The target is a RusA family crossover junction endodeoxyribonuclease from Burkholderiaceae.

Target sequence: MNGEVHITLPFAAIGKGRPRVYRGIASTPPKTRAYEHQVATLARAAMRGRLPFDGPIRVLIEIDVEIPKTWPKYRRADALAGRVWPSVKPDIDNCAKAILDGMNGIAYRDDTQIVIALLSKRYASDAQVRIAVEEIAGQTAQKSAQRRANPANEGITGDIGHEAAH

Starting minibinder sequence: MIEQVYRMFLEFLEIMDRIQATPVVIANLGKKWISATLTQEGFKAEDSDGESAARLNLEQAKEVARRWFEEAAQ

Here is the predicted structure of the unmutated complex.
């Protein structure tokens, strides 16, 4: 593995709930905390015993939103083709927050290491989330940028080979 | 590092403009974060200081990004 970690969440994204303040102490809502635990479990498995990344990282998150079962055939086809975008709650940034918090201490030590992220939300037949995490080093960062510049070959989370950048 | 993130940000803007499913790129500039969202009305660019611009085409979004990264490099 060339340093990129791939994590798949076989369930829907949720929006991070606002912290609750109780007697002057802010806390994460129970539903959000449970979701973050599920993310942590899957992230830990994907790390395969590796230590969290220490340096600057980039993150790609692809969120698949299940097409409502009540939609007619033509609207489902439009959704799968990307002609209809999921403009429903939760907002993509709130979805990302819960996912990123779930990986804290596992894929990276702290989400402040994330220097750039690409987030997308689209309709799909089934809900899921696909995540790619990679440390930006001089060599690794150049390889990741080159792979992103050639999306026809791999897709957003693919590995385009063993380019040891400069 | 800031130059590498700038190039990645520009590449992501171009990818977002070409594909139908990638609505947001976010970058951390150290002192603040910035984002660009693709909507049906064009790009919306925002920073954590409250500055925003909307209904941008790709070249306008790149110009906003250029300003942000120049300021971050100072």
């Amino acid at each position: 593995m060339n340093g990129e970690v791939h994590i798949t969440l076989p369930f829907a994204a949720i929006g991070k709930g606002r912290p609750r303040v109780y007697r002057g102490i802010a806390s994460t809502p129970p539903k959000t905390r449970a979701y973050e635990h599920q993310v942590a479990t899957l992230a830990r498995a994907a790390m395969r015993g590796r230590l969290p990344f220490d340096g600057p990282i980039r993150v790609l998150i692809e969120i698949d939103v299940e097409i409502p079962k009540t939609w007619p055939k033509y609207r489902r086809a439009d959704a799968l083709a990307g002609r209809v975008w999921p403009s429903v709650k939760p907002d993509i940034d709130n979805c990302a927050k819960a996912i990123l918090d779930g990986m804290n201490g596992i894929a990276y030590r702290d989400d402040t290491q994330i220097v750039i992220a690409l987030l997308s939300k689209r309709y799909a037949s089934d809900a899921q989330v696909r995540i790619a995490v990679e440390e930006i080093a001089g060599q690794t960062a150049q390889k990741s940028a080159q792979r992103r510049a050639n999306p026809a070959n791999e897709g957003i989370t693919g590995d385009i080979g063993h380019e040891a950048a400069h | 590092m800031i130059e590498q993130v700038y190039r990645m940000f520009l590449e992501f803007l171009e990818i977002m403009d070409r594909i139908q499913a990638t609505p947001v790129v976010i970058a951390n500039l150290g002192k603040k974060w910035i984002s660009a969202t693709l909507t049906q009305e064009g790009f919306k660019a925002e920073d954590s200081d409250g500055e925003s611009a909307a209904r941008l085409n790709l070249e306008q979004a790149k110009e906003v990004a250029r300003r942000w990264f120049e300021e971050a490099a100072q």

All structures and effects on binding described here are computed predictions, not measurements.

## Design 1: A27V

The binder with A27V is predicted to be a weaker hit than the starting design, which remains the template. Position 27 lies in the binder's first strand, and both alanine and valine rest against target I116. Binder M1 loses its contact with target I136, and binder N28 its packing against target V115, suggesting that the extra bulk disturbs the fit.

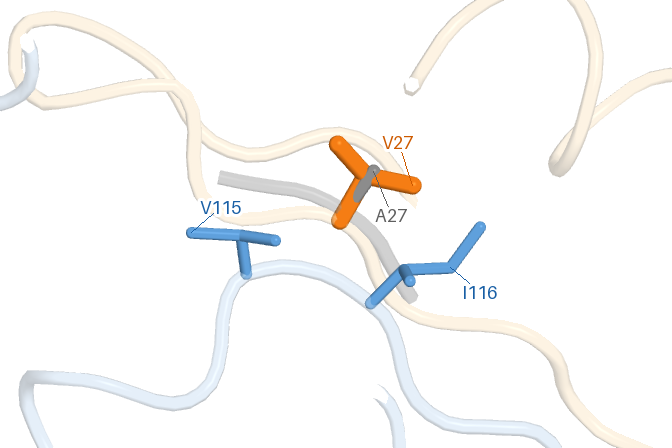
A27V beside target V115 and I116, with the old binder overlaid on the new pose, the old side chain gray, the new one orange and target residues blue. The close-ups each come from a single predicted structure, whose polar contacts are dashed; the text follows the consensus of the predictions, so the two can differ.

## Design 2: R18M

The R18M variant, set against the template, is modelled as an equivalent binder. Neither arginine nor methionine makes a lasting target contact from this position in the first helix. Binder A27 and N28 lose some packing at no evident cost, and the edit is not kept.

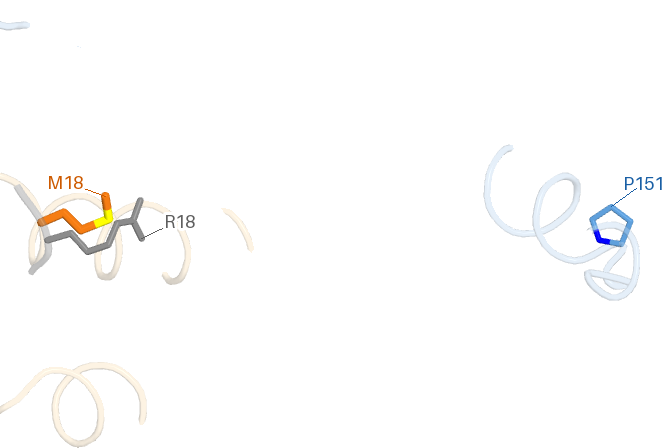
R18M, shown with target P151.

## Design 3: V25W and I26L

With V25W and I26L, predicted affinity falls sharply. In the template's first strand, V25 sits against target I116, while I26 makes a backbone hydrogen bond with target A117 and touches target L119. The variant cannot be placed reliably on the target, so its contacts are unknown. Tryptophan may be too large here, but the two edits' effects cannot be separated.

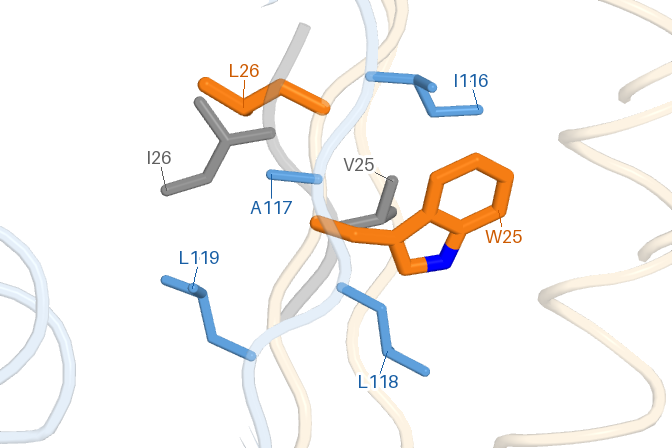
V25W and I26L beside target I116, A117, L118 and L119.

## Design 4: A21G

For A21G, the computed verdict is a large gain. This loop residue grazes target S120, K121 and R122 as alanine, and target W85 and K121 as glycine. Elsewhere, binder F12 gains contact with target R58 and binder I19 with target L118, while binder M1, M16 and A27 lose packing against target I136, L118 and I116, respectively. Glycine permits backbone angles that other residues disfavor, so it may let the loop settle more comfortably. This design becomes the template.

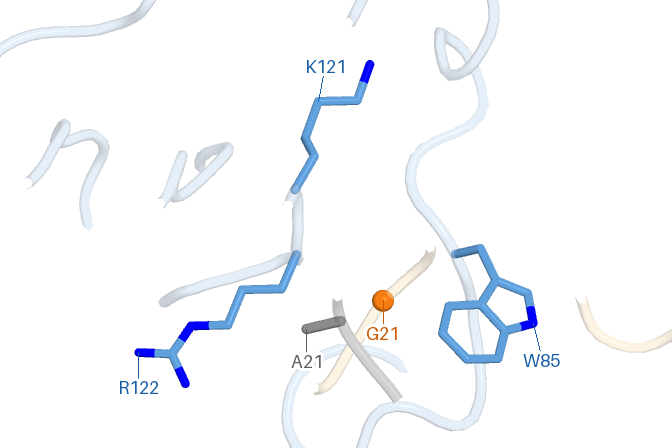
A21G near target W85, K121 and R122.

## Design 5: T37S and E51D

T37S and E51D in the binder are expected to leave affinity intact. These conservative edits lie in the second and fourth strands, with no consistent target contact before or after. Small changes elsewhere, including a new backbone hydrogen bond between binder T22 and target K121, bring no net benefit, and the template stands.

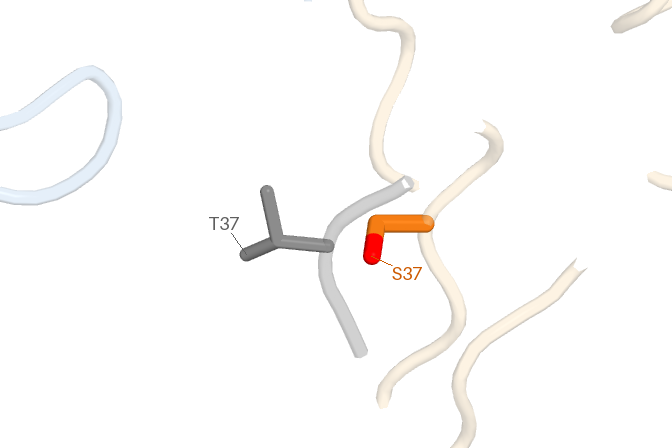
T37S, with no target residue near enough to be shown.

## Design 6: V24I and Q40M

Under V24I and Q40M, predicted binding is essentially unaffected. In the first strand, I24 keeps the backbone hydrogen bond with target L119 and adds hydrophobic contact with target I92. Loop residue 40 lies against target W85 as either glutamine or methionine. Binder N28 loses its packing against target V115. Neither edit is carried forward.

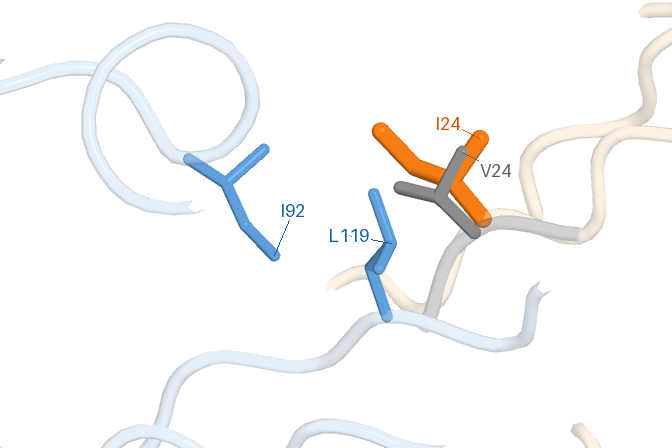
V24I beside target I92 and L119.

## Design 7: M8E

The binder with M8E is predicted to be a hit comparable to the template. Methionine in the first helix contacts target R58, I116 and I136, whereas glutamate forms only a salt bridge with R58. The charge pair plausibly compensates for the lost packing. The template retains methionine.

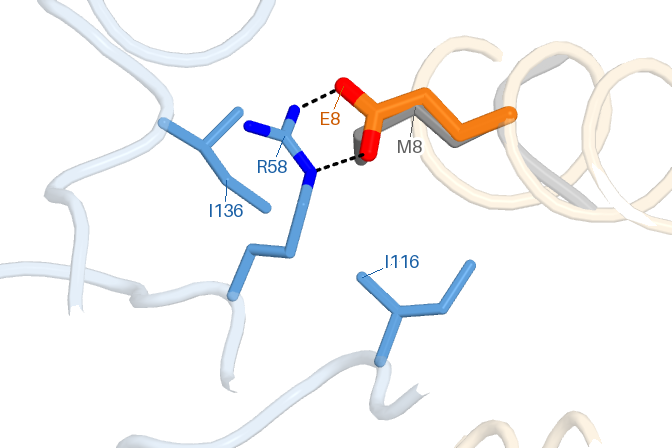
M8E with target R58, I116 and I136, the old binder overlaid on the new pose.

## Design 8: I19Q and G21Q

The variant with I19Q and G21Q, set against the template, is modelled as a much weaker binder. In the template's loop, I19 leans on target L118 and G21 brushes target W85 and K121, but neither glutamine holds a contact. Binder M8 and Q20 also part from target R58 and G82, although binder M16 and P23 gain packing. Losing the hydrophobic side chain, the flexible glycine or both could account for the drop.

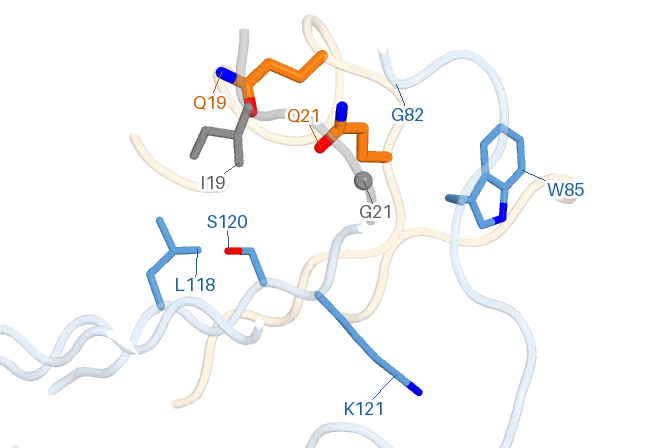
I19Q and G21Q with target G82, W85, L118, S120 and K121.

## Design 9: F12D and I26R

With F12D and I26R, predicted affinity stays about level. In the first helix, F12 spans target R58, L60, I116 and L118, of which aspartate reaches only L118. In the first strand, R26 keeps the backbone bond with target A117, adds a hydrogen bond to the backbone of target G158 and forms a salt bridge with target D159. The binder also shifts. The new polar contacts may offset the lost aromatic packing, though neither edit is tested alone. Neither is kept.

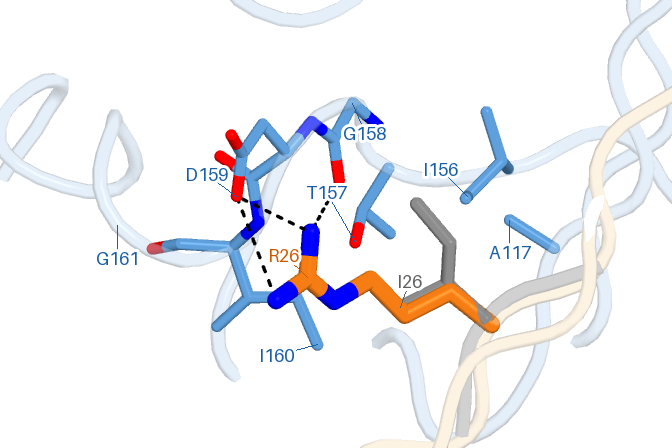
I26R with target A117 and I156 through G161, the old binder overlaid on the new pose.

## Design 10: A27V

For A27V, now on the template carrying G21, the computed verdict is a loss. Alanine only skims target V115 and I116, while valine packs against I116. Binder Q4 gains contact with target I136, but binder F9, F12 and N28 lose packing against target I116, L60 and V115, respectively. As in design 1, added bulk appears to cost contacts elsewhere.

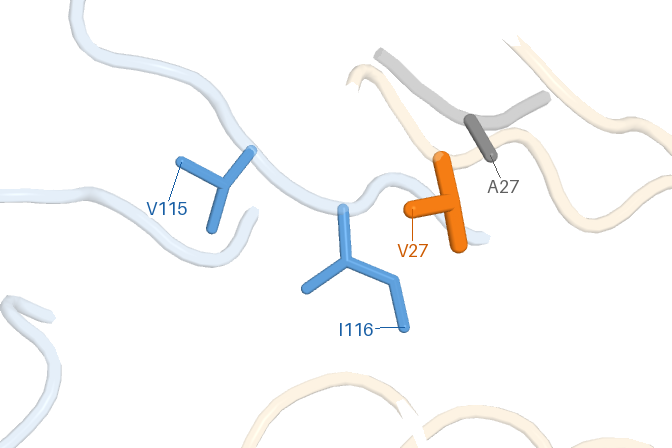
A27V beside target V115 and I116.

## Design 11: A27K

A27K in the binder is expected to lower affinity greatly. Residue 27 now makes a backbone hydrogen bond with target A117, the partner of binder I26 in the template, and the binder moves. Binder F12, I19 and Q20 lose contact with target R58, L118 and G82, while new contacts form at target W85 and L118. The long, charged side chain probably does not fit the original arrangement.

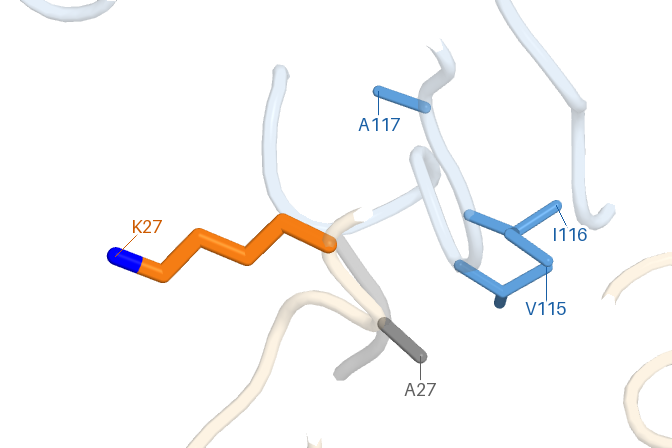
A27K beside target V115, I116 and A117.

## Design 12: Q20T

Under Q20T, modelled binding is about the same. Glutamine in this binder loop touches target G82 and R122, and the shorter threonine keeps only R122. The G82 contact therefore seems dispensable. The template is unchanged.

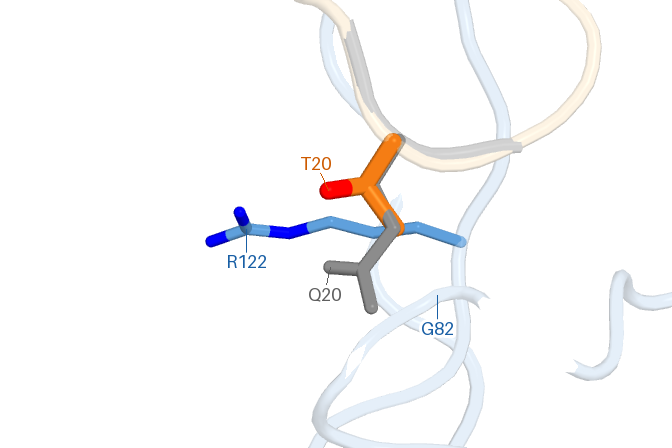
Q20T with target G82 and R122, the old binder overlaid on the new pose.

## Design 13: P23H and V24K

The binder with P23H and V24K is predicted to be a stronger hit than the template. In the first strand, proline makes only glancing contact with target L119 and S120, whereas histidine hydrogen-bonds to S120. K24 retains valine's backbone bond with target L119 and adds salt bridges with target D93 and E163. The binder repositions, and its T22 gains a hydrogen bond to the backbone of target P86. Binder Q4 and M16 gain packing, while M8, F12 and I19 lose some.

Lysine complements the acidic patch, and replacing proline may favor a regular strand, but the benefit cannot be assigned to either edit. Both enter the template.

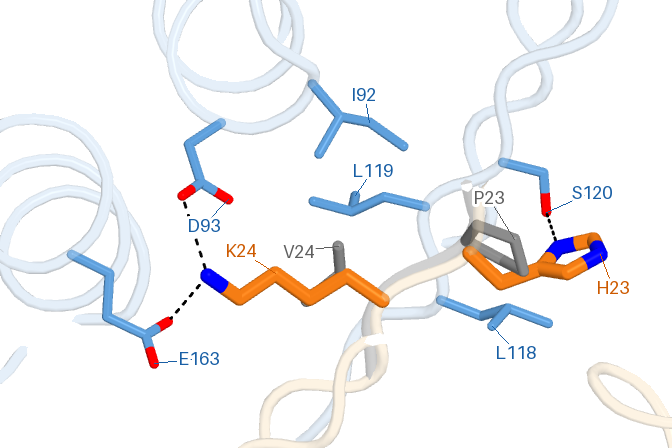
P23H and V24K with target I92, D93, L118, L119, S120 and E163, the old binder overlaid on the new pose.

## Design 14: V5I

The V5I variant, set against the new template, is modelled as an equivalent binder. Both side chains reach target V115 and I116 from the first helix. This hydrophobic surface apparently accepts the extra carbon without benefit, and valine is retained.

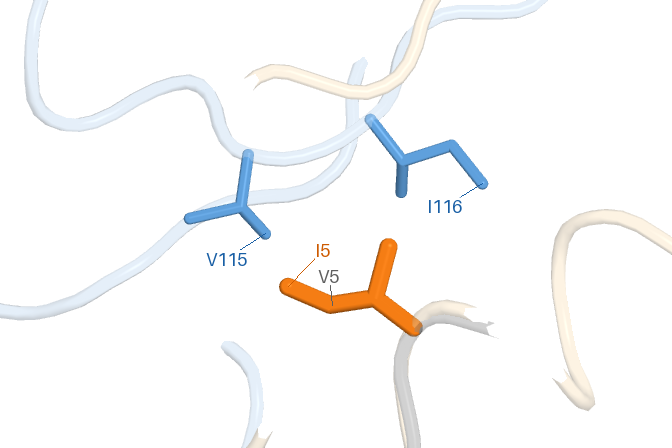
V5I with target V115 and I116, the old binder overlaid on the new pose.

## Design 15: V25F

With V25F, predicted affinity decreases steeply. Phenylalanine keeps valine's contact with target I116 and extends to target L118, but binder V5 and F9 lose their hold on target V115 and I116, respectively. The strand and the first helix share this surface, so the ring likely crowds the helix.

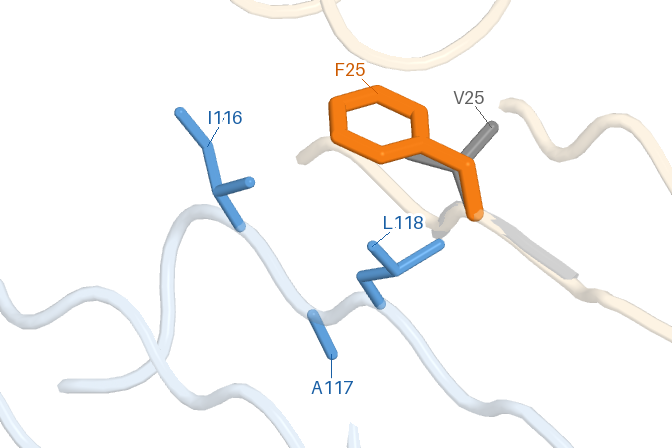
V25F beside target I116, A117 and L118.

## Design 16: V25K and K31N

For V25K with K31N, the computed verdict is a large loss. K25 still touches target I116, and loop residue 31 has no stable target contact in either form, so the contacts do not explain the result. A longer, charged residue on a hydrophobic surface is the likelier cause, although K31N cannot be excluded.

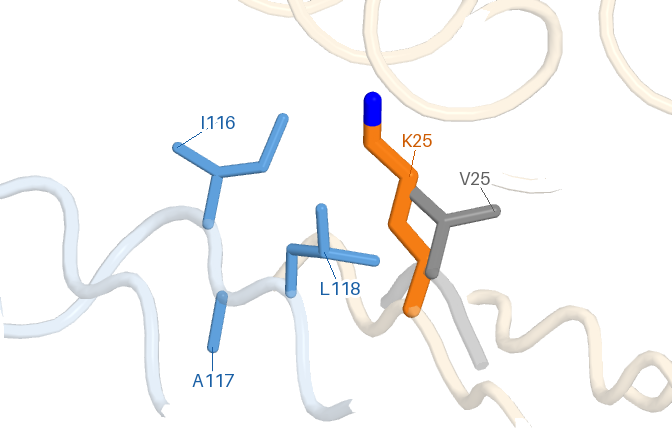
V25K beside target I116, A117 and L118.

## Final design and target preferences

The best variant is design 13, which carries A21G, P23H and V24K. It is predicted to bind far better than the starting design, and its interface is modelled with confidence.

Final sequence: MIEQVYRMFLEFLEIMDRIQGTHKVIANLGKKWISATLTQEGFKAEDSDGESAARLNLEQAKEVARRWFEEAAQ

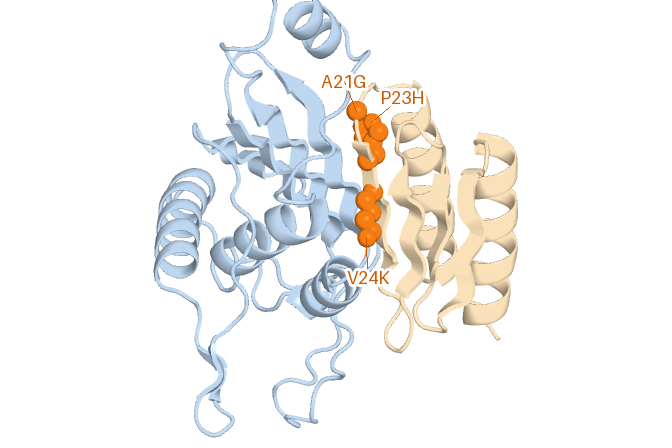
The final complex, with the target pale blue, the binder pale orange and side chains that differ from the start as orange spheres.

The predictions favor a binder strand paired with the target's strand, through backbone hydrogen bonds from binder positions 22, 24, 26 and 28 to target K121, L119, A117 and V115. Beside it, hydrophobic binder helix residues V5, M8, F9, F12 and M16 cover target V115, I116, L118 and I136. Some of this packing can apparently be traded for salt bridges, though without gain. At the margins, binder L38 and Q40 rest on target W85, and binder W33 on target D159 and E163.

The favored binder side chains are glycine at 21 and, as a pair, a hydrogen-bonding histidine at 23 and a positively charged lysine at 24, the latter facing target D93 and E163. Next to target I116, the predictions favor compact nonpolar residues, valine at binder position 25 and alanine at 27. They argue against larger or charged side chains at either position, even ones that add a contact of their own.